The starting design is an antibody Fv that sits against a response regulatory domain-containing protein from Bacteroidota, touching it with both VH and VL. All structures and binding outcomes here are computed, and none has been tested by experiment.

Target sequence: METGTAQQRITLAFINDNSPILDLNCDNLVASGLEVLFRSENIEDGLSQLSALKELPKVCIIDLDFYNKNVLVQLQKLRTQYPTIKLIAHSDIDTEKTVKSLLEIGFAGYLLIGSDADDFRKAIEVATK

Starting design: VH: QVQLVQSGAEVKKPGASVKVSCKASGYTFTGYYMHWVRQAPGQGLEWMGYINPDNGDTNYHQNFKDRVTMTRDTSISTAYMELSRLRSDDTAVYYCARDYNLGTERAIFSPWGQGTTVTVSS VL: DIVMSQSPSSLSASVGDRVTITCKSSQSIYDSLMRLAALAWYQQKPGKSPKLLIYWTSYRASGVPDRFSGSGSGTDFTLTISSLQPEDFATYYCQQGYSGVTFGQGTKLEIK

In silico complex, binder last:
């Protein structure tokens, strides 16, 4: 909604989001003035929902489980198809190989499992500056 | 293959302007910021600024802000840097360099263009 | 601007030597989101454009030999060549990408 405010709202999507704890973080982010365009249960559904949007989110927060090698292929597809979206991983996986792959794909950062809404807000603000 | 190809060498007189082009291929041009860096003879690298080719937004280093203009033409995947009111100390090799769009604070340059020599002499 | 100070400004070494080049930033360039310092190293040979060697302090770019390594923390960084080869004759630059972009002044490496 554009109601004459001098600041643009930062728009988000949550991809691969299956956690009740993320429900609380999402609610707190919305209450603080951020707009969540969608939440998807997996990356494939996230890609489908992105393709249907007229205006893309500025940030996608992606909950990651790197035990599935197809995840990296899907992330590369996401980056290639939507190069203007800032990607933030949410994960407890930080092996050197996985981190290098995220850096080469072009992630703006990652948040550890257990991050709270303030951590999310700070990460989103840094990624969109 | 990701590649940046720049326009040829230029010889200019003080007070003139120069416009250098940088044609990108092998990747989605609008997805990555384009930076300009120059190198005076025998000297180090000096960052000039960037353009976001998706929307045309620019950010210039303070030393160039009043003389540099960065533009792009997305239909031909080409970025441009124009430097006006040239002085002899603007003699340098000018590079374009691609960055990942990771946010404005995290520049990593790969690849670089081959460089364009600009000579300013009276 | 964040000042990047390299040391030494030049050095001469023999093939097979271990070479260390240092870079110091005037303030921390540690990124809490990536949990890494936003520090890159470039190699530039005479008459050529720079080539990315190391990004995010310690990650080697594709195709860079494993004799090149980077390390460091917040403000103090090193590039190490573990066994110098004749093709490593070049000038090396560090670069911060944390707040704007600044480069170190360069280190010229000459091979005996």
């Amino acid at each position: 909604m554009e109601t004459g405010t001098a600041q643009q709202r930062i728009t988000l999507a949550f991809i691969n989001d299956n956690s009740p704890i993320l429900d609380l973080n999402c609610d707190n982010l919305v209450a603080s003035g951020l707009e969540v365009l969608f939440r998807s249960e997996n990356i494939e559904d996230g890609l489908s929902q992105l393709s249907a949007l007229k205006e893309l989110p500025k940030v996608c927060i992606i909950d990651l489980d790197f035990y599935n090698k197809n995840v990296l292929v899907q992330l590369q597809k996401l980056r290639t198809q939507y190069p203007t979206i800032k990607l933030i991983a949410h994960s407890d996986i930080d092996t050197e190989k996985t981190v290098k792959s995220l850096l080469e794909i072009g992630f703006a950062g990652y948040l550890l499992i257990g991050s709270d809404a303030d951590d999310f807000r700070k990460a989103i603000e840094v990624a969109t500056k | 293959q990701v590649q940046l190809v720049q326009s040829g060498a230029e010889v200019k007189k003080p007070g003139a302007s120069v416009k250098v082009s940088c044609k990108a291929s092998g990747y989605t041009f609008t997805g990555y910021y384009m930076h300009w860096v120059r190198q005076a003879p025998g000297q180090g690298l000096e960052w000039m600024g960037y353009i976001n080719p998706d929307n045309g937004d620019t950010n210039y280093h303070q030393n160039f802000k009043d003389r540099v203009t960065m533009t792009r033409d997305t239909s031909i995947s080409t970025a441009y840097m124009e430097l006006s009111r040239l002085r002899s100390d603007d003699t340098a090799v000018y590079y374009c360099a691609r960055d990942y769009n990771l946010g404005t604070e995290r520049a990593i340059f790969s690849p670089w263009g081959q460089g364009t020599t600009v000579t300013v002499s009276s | 601007d964040i000042v990047m100070s390299q040391s030494p400004s030049s050095l001469s070494a023999s093939v097979g030597d271990r070479v260390t080049i240092t870079c110091k930033s005037s303030q921390s360039i540690y990124d809490s989101l990536m949990r890494l310092a936003a520090l890159a190293w470039y190699q530039q040979k005479p008459g050529k454009s720079p080539k990315l060697l190391i990004y995010w302090t310690s990650y080697r770019a594709s195709g860079v030999p494993d004799r090149f390594s980077g390390s460091g923390s917040g403000t103090d960084f090193t590039l190490t060549i573990s066994s110098l080869q004749p093709e490593d004759f070049a000038t090396y630059y560090c670069q911060q990408g944390y707040s704007g972009v600044t480069f170190g002044q360069g280190t010229k490496l000459e091979i005996k």

Residues are numbered sequentially along each chain, not by an antibody scheme. In CDR-L1, VL Leu33 rests on target Gly109, Ala123 and Val126, with VL Met34 and Arg35 also in contact. VL Tyr55, Trp56, Tyr59 and Arg60 meet the target helix bearing Lys100, Leu103 and Glu104. VH Thr28, Tyr32 and Asp54 touch target Pro83, Arg79 and Thr84, respectively.

The first variant changes VL Arg35 to Lys, and engagement of the target is predicted to stay about the same. The arginine lies against target Tyr110 and Leu112. Lysine keeps both contacts and the positive charge, and adds a hydrogen bond to the Tyr110 backbone, while VL Leu36 reaches target Leu103. These additions bring no clear benefit, and the starting design is retained.

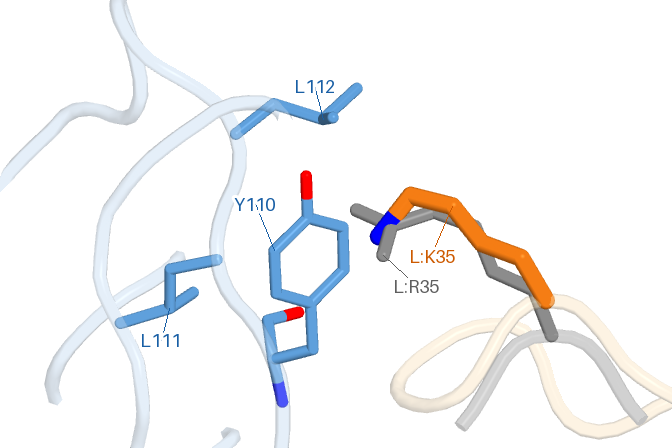
VL Arg35 to Lys, with the old side chain in gray, the new one in orange, and target Tyr110, Leu111 and Leu112 in blue. Only one of the repeated predictions is pictured each time, with dashes for its possible hydrogen bonds; the discussion ignores those that don't recur across predictions.

The variant with VH Glu105 changed to Tyr is expected to associate less readily than the starting design. This CDR-H3 glutamate has no consistent target contact, and the variant cannot be placed reliably, so the contacts do not explain the decline. The change is dropped.

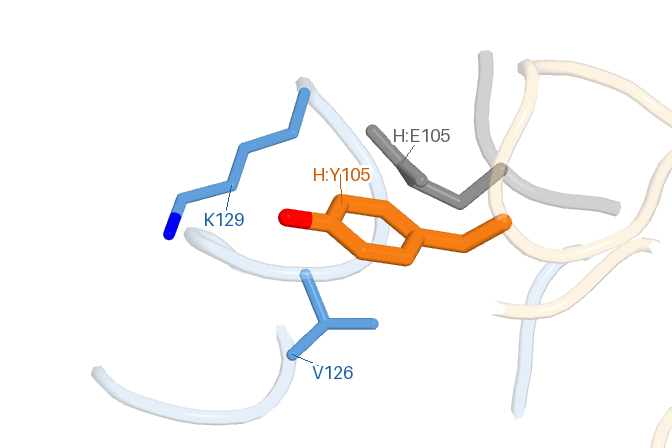
VH Glu105 to Tyr, shown with target Val126 and Lys129.

When VL Arg35 is changed to Ile in the starting design, predicted binding declines. A long, cationic side chain lying along target Tyr110 and Leu112 gives way to a shorter, branched hydrocarbon. The new binding geometry is uncertain, but given the tolerance for lysine, lost reach or charge is a plausible cause.

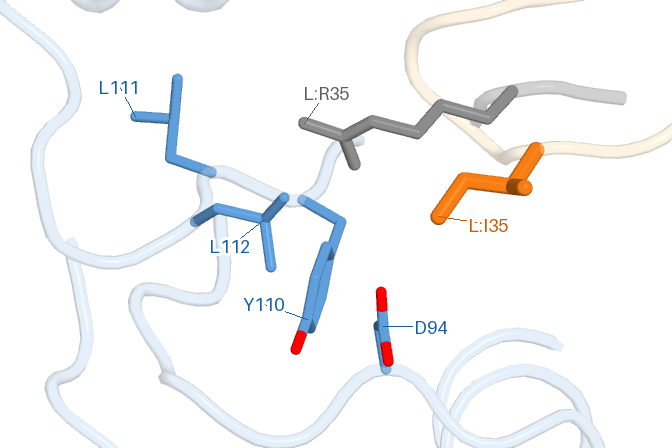
VL Arg35 to Ile, shown with target Asp94, Tyr110, Leu111 and Leu112.

With VL Arg35 changed to Leu, modelled engagement wanes. Again no dependable arrangement emerges to compare with the arginine's contacts. Leucine branches farther from the backbone than isoleucine, so their shared result suggests that the problem is the missing long, polar side chain rather than the branch point. Neither change is kept.

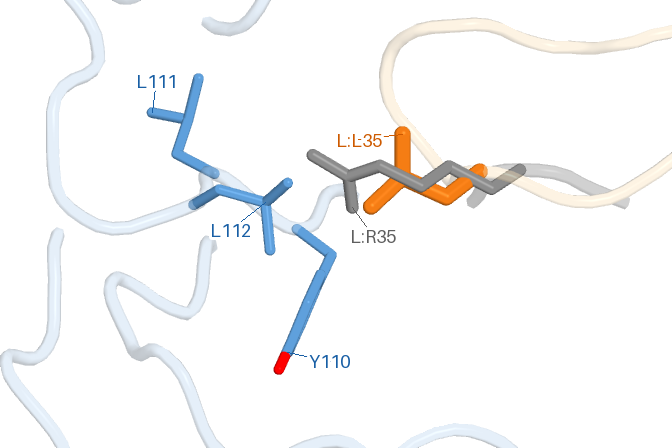
VL Arg35 to Leu, shown with target Tyr110, Leu111 and Leu112.

The VH Leu102 to Pro variant is predicted to associate more readily than the starting design. Leucine at this CDR-H3 position only grazes target Lys86, Phe107 and Ala108, whereas proline settles against target Arg79. VH Asn101 gains contact with target Gly106 and VL Leu36 with target Leu103, while VH Tyr32 leaves Arg79 and VL Met34 leaves Leu103. Proline restricts the backbone and may favor a loop shape that fits this surface. This variant becomes the best design so far.

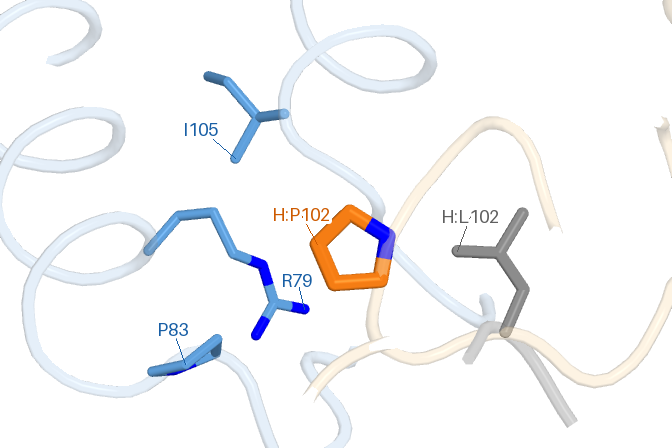
VH Leu102 to Pro, with the old binder laid onto the new pose beside target Arg79, Pro83 and Ile105.

When VL Leu33 is changed to Asp in the best design so far, computed binding declines. Leucine contacts target Gly109, Ala123 and Val126 and shares a backbone-to-backbone hydrogen bond with target Tyr110. Aspartate preserves only that bond, probably because a short carboxylate suits the nonpolar patch poorly. A new hydrogen bond from VH Arg106 to the backbone of target Ala108 does not compensate, and leucine stays.

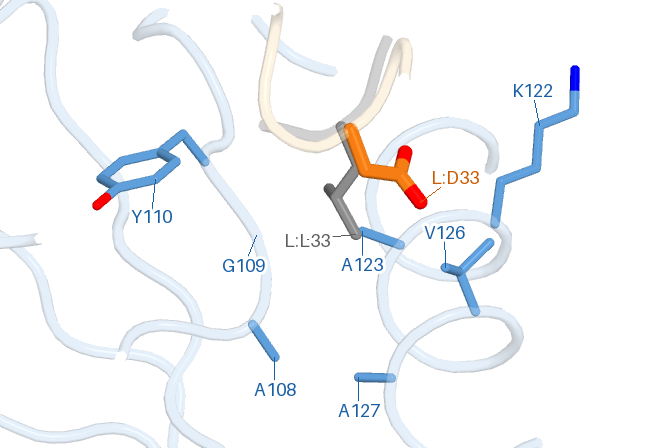
VL Leu33 to Asp, shown with target residues including Gly109, Tyr110, Ala123 and Val126.

After a change of VL Arg60 to Lys, predicted engagement persists essentially unchanged. Both residues form a hydrogen bond to target Lys100 through their own backbone, which may be why swapping one basic side chain for another matters little at this CDR-L2 position. Arginine is retained.

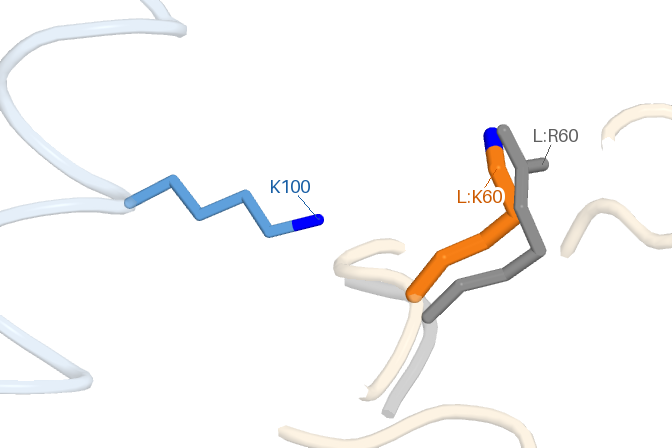
VL Arg60 to Lys, shown with target Lys100.

The VL Tyr59 to Asn variant is expected to associate far less readily than the best design so far. This CDR-L2 tyrosine spreads across target Glu96, Val99, Lys100 and Leu103, along one face of a helix. The variant has no reliably modelled position, but a small amide seems unlikely to cover the surface that the aromatic ring spans. The change is discarded.

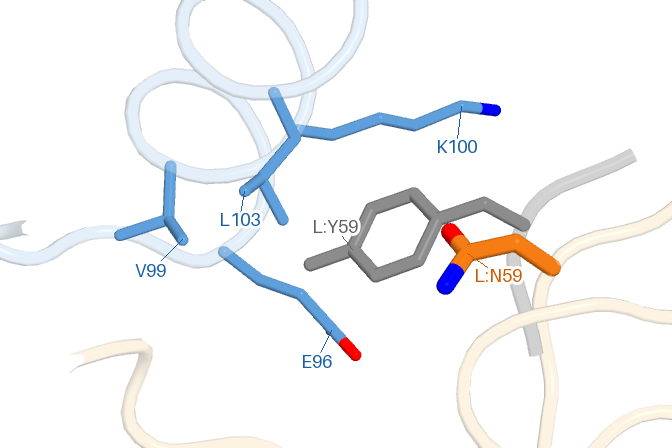
VL Tyr59 to Asn, shown with target Glu96, Val99, Lys100 and Leu103.

When VL Arg35 to Lys is introduced into the best design so far, which now carries VH Pro102, predicted binding improves greatly. Arginine touches target Tyr110 and Leu112, whereas lysine concentrates on Tyr110, lying against it and hydrogen bonding to its backbone. VL Leu33 adds target Ala108, and VL Met34 regains target Leu103. Meanwhile VH Asn101 leaves target Gly106, and VL Tyr55 and Arg60 lose their hydrogen bonds to target Glu104 and Lys100, respectively.

Lysine makes the same backbone bond in the starting design without benefit, so that bond alone does not explain the gain. Its value appears to depend on how the Fv sits once VH Pro102 is present. Both changes are carried forward.

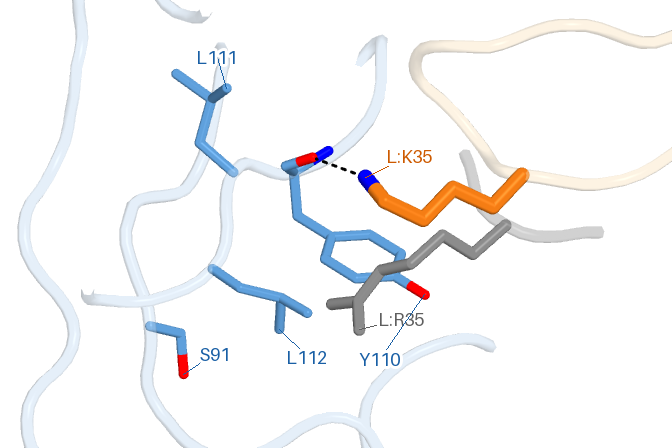
VL Arg35 to Lys, shown with target Ser91, Tyr110, Leu111 and Leu112.

With VH Glu105 changed to Tyr in this new background, modelled engagement falls sharply. The glutamate now forms a salt bridge with target Lys86, which the uncharged tyrosine merely brushes. VH Gly103 gains a backbone hydrogen bond to that lysine and VL Met34 meets target Tyr110, but these apparently cannot replace the charge pair. Glutamate stays.

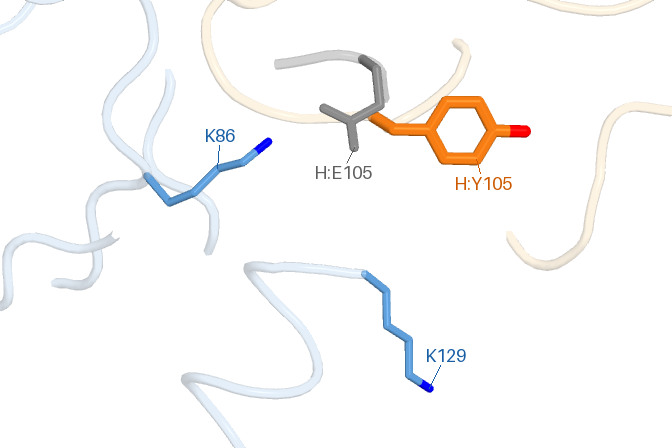
VH Glu105 to Tyr, shown with target Lys86 and Lys129.

The VH Gly31 to Val variant is predicted to associate more readily than the best design so far. Glycine at this CDR-H1 position scarcely reaches target Pro83, while valine rests on both Pro83 and Arg79. Its compact side chain plausibly supplies nonpolar surface for the proline ring and the aliphatic stem of the arginine. Although VL Tyr59 loses contact with target Leu103, the change is kept alongside the earlier two.

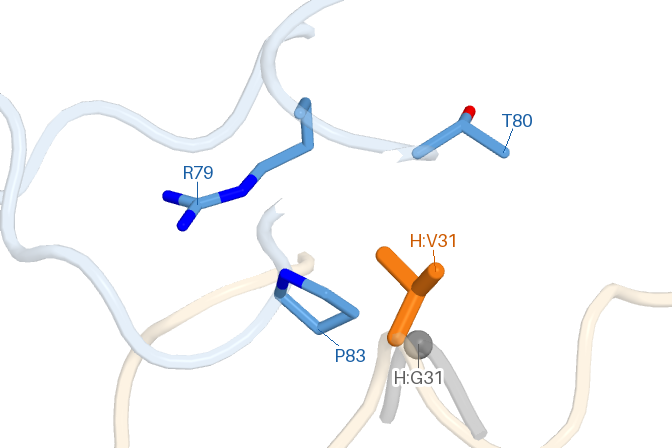
VH Gly31 to Val, shown with target Arg79, Thr80 and Pro83.

When VL Met34 is changed to His, computed binding declines steeply. The flexible, nonpolar methionine of CDR-L1 leans on target Leu103. A rigid, more polar imidazole may fit that spot poorly, though the modelled complex is too uncertain to show what histidine does. Methionine is retained.

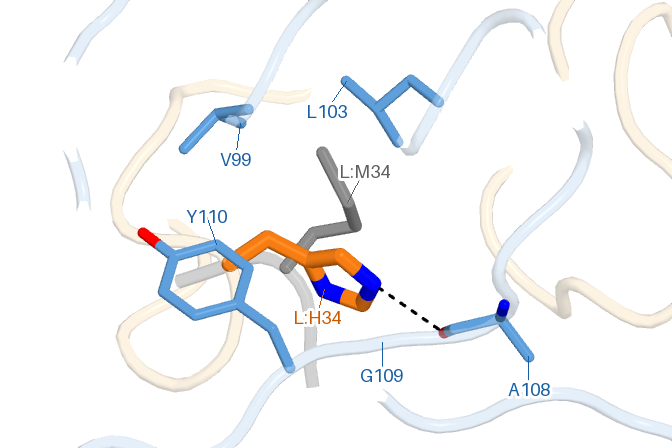
VL Met34 to His, shown with target Val99, Leu103, Ala108, Gly109 and Tyr110.

Engagement by the VL Tyr59 to Val variant is predicted to weaken greatly. Tyrosine covers target Glu96, Val99 and Lys100, but valine reaches only Lys100. VL Trp56 picks up target Leu103, yet VH Val31 loses target Arg79, VH Pro102 loses target Glu104, and VH Arg106 loses its hydrogen bond to the target Ala108 backbone. Together with the asparagine result, this suggests that smaller residues, polar or not, cannot seat the Fv as the ring does. Tyrosine stays.

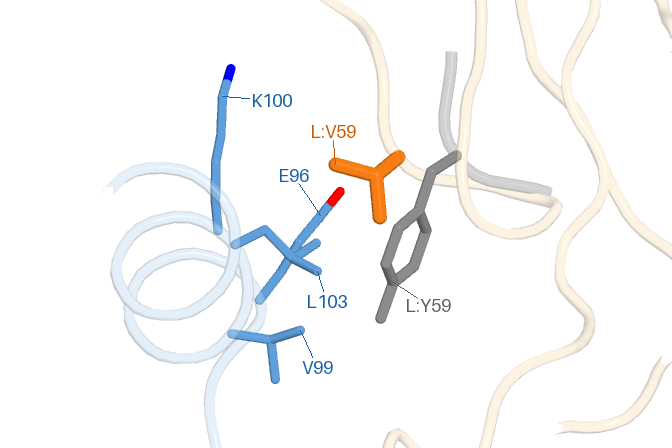
VL Tyr59 to Val, shown with target Glu96, Val99, Lys100 and Leu103.

The VH Pro102 to Leu variant, which restores the starting residue, is expected to associate far less readily than the best design so far. Proline here contacts target Arg79, Glu104 and Gly106, and leucine keeps only Arg79. VH Val31 also leaves Arg79, and VH Tyr33 and Asn52 lose hydrogen bonds to target Lys86 and Thr84, respectively. New contacts from VL Met34 to target Ala108 and Tyr110, and from VL Tyr55 to target Leu103, do not offset this. Proline appears to organize the wider VH surface and is kept.

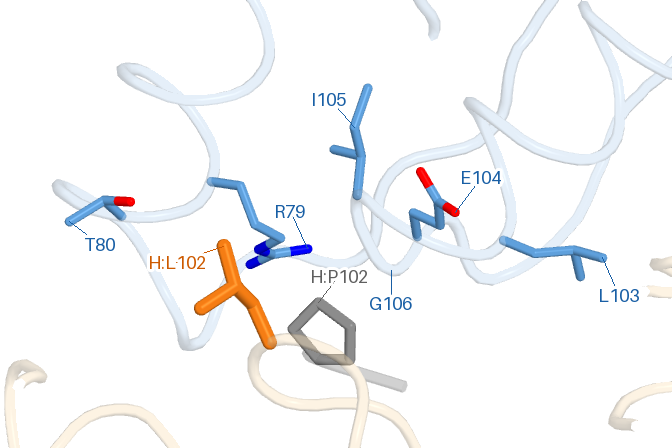
VH Pro102 to Leu, shown with target residues including Arg79, Glu104 and Gly106.

When VL Tyr98 is changed to Leu, predicted binding holds roughly steady. This CDR-L3 tyrosine only skims target Lys129, and leucine makes no lasting contact, consistent with a peripheral position. VL Met34 gains target Ala108 and VL Trp56 and Tyr59 gain target Leu103, while VH Val31 loses target Arg79. The change is not adopted.

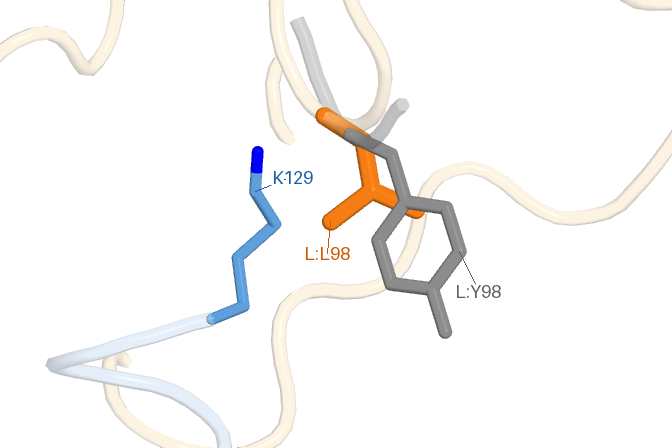
VL Tyr98 to Leu, shown with target Lys129.

With VH Pro102 changed to His, modelled engagement drops markedly. Proline lies against target Arg79, Glu104 and Gly106, while the variant yields no trustworthy placement from which to read contacts. Like leucine, histidine is bulkier and lacks proline's backbone constraint, and either difference could disturb the fit of CDR-H3. Proline remains.

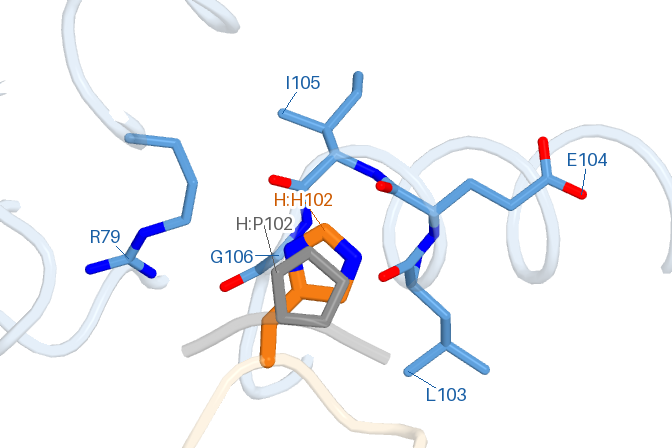
VH Pro102 to His, with the variant laid onto the earlier design's pose beside target Arg79, Leu103, Glu104, Ile105 and Gly106.

The best design overall combines VH Gly31 to Val, VH Leu102 to Pro and VL Arg35 to Lys. It is predicted to bind far better than the starting design, and its interface is modelled with confidence.

Final design: VH: QVQLVQSGAEVKKPGASVKVSCKASGYTFTVYYMHWVRQAPGQGLEWMGYINPDNGDTNYHQNFKDRVTMTRDTSISTAYMELSRLRSDDTAVYYCARDYNPGTERAIFSPWGQGTTVTVSS VL: DIVMSQSPSSLSASVGDRVTITCKSSQSIYDSLMKLAALAWYQQKPGKSPKLLIYWTSYRASGVPDRFSGSGSGTDFTLTISSLQPEDFATYYCQQGYSGVTFGQGTKLEIK

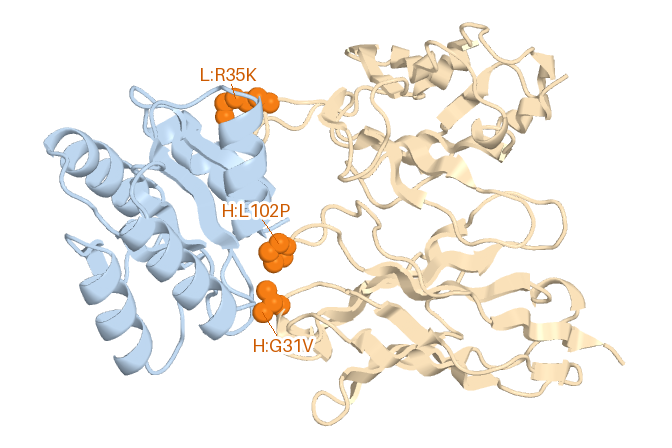
The whole final complex, with the target in pale blue, the binder in pale orange, and side chains that differ from the start as orange spheres.

On VL, the predictions favor nonpolar and aromatic side chains supported by hydrogen bonds to the target backbone. VL Leu33 occupies the patch formed by target Ile88, Ala108 through Tyr110, Ala123, Val126 and Ala127. VL Met34 covers target Leu103, and the broad ring of VL Tyr59 spans target Glu96, Val99 and Lys100. VL position 35 prefers lysine, bonded to the target Tyr110 backbone, although its advantage over arginine appears only with VH Pro102.

On VH, they favor a compact hydrophobic residue at 31 against target Arg79 and Pro83, proline at 102, and glutamate at 105 opposite target Lys86. VH Tyr33, Asn52, Asp54, Asn101 and Arg106 add modelled hydrogen bonds whose individual worth is untested. VL positions 60 and 98 tolerate the replacements tried. The predictions argue against aspartate at VL 33, histidine at VL 34, branched hydrocarbons at VL 35, small residues at VL 59, bulkier replacements for VH Pro102, and tyrosine in place of the charge at VH 105.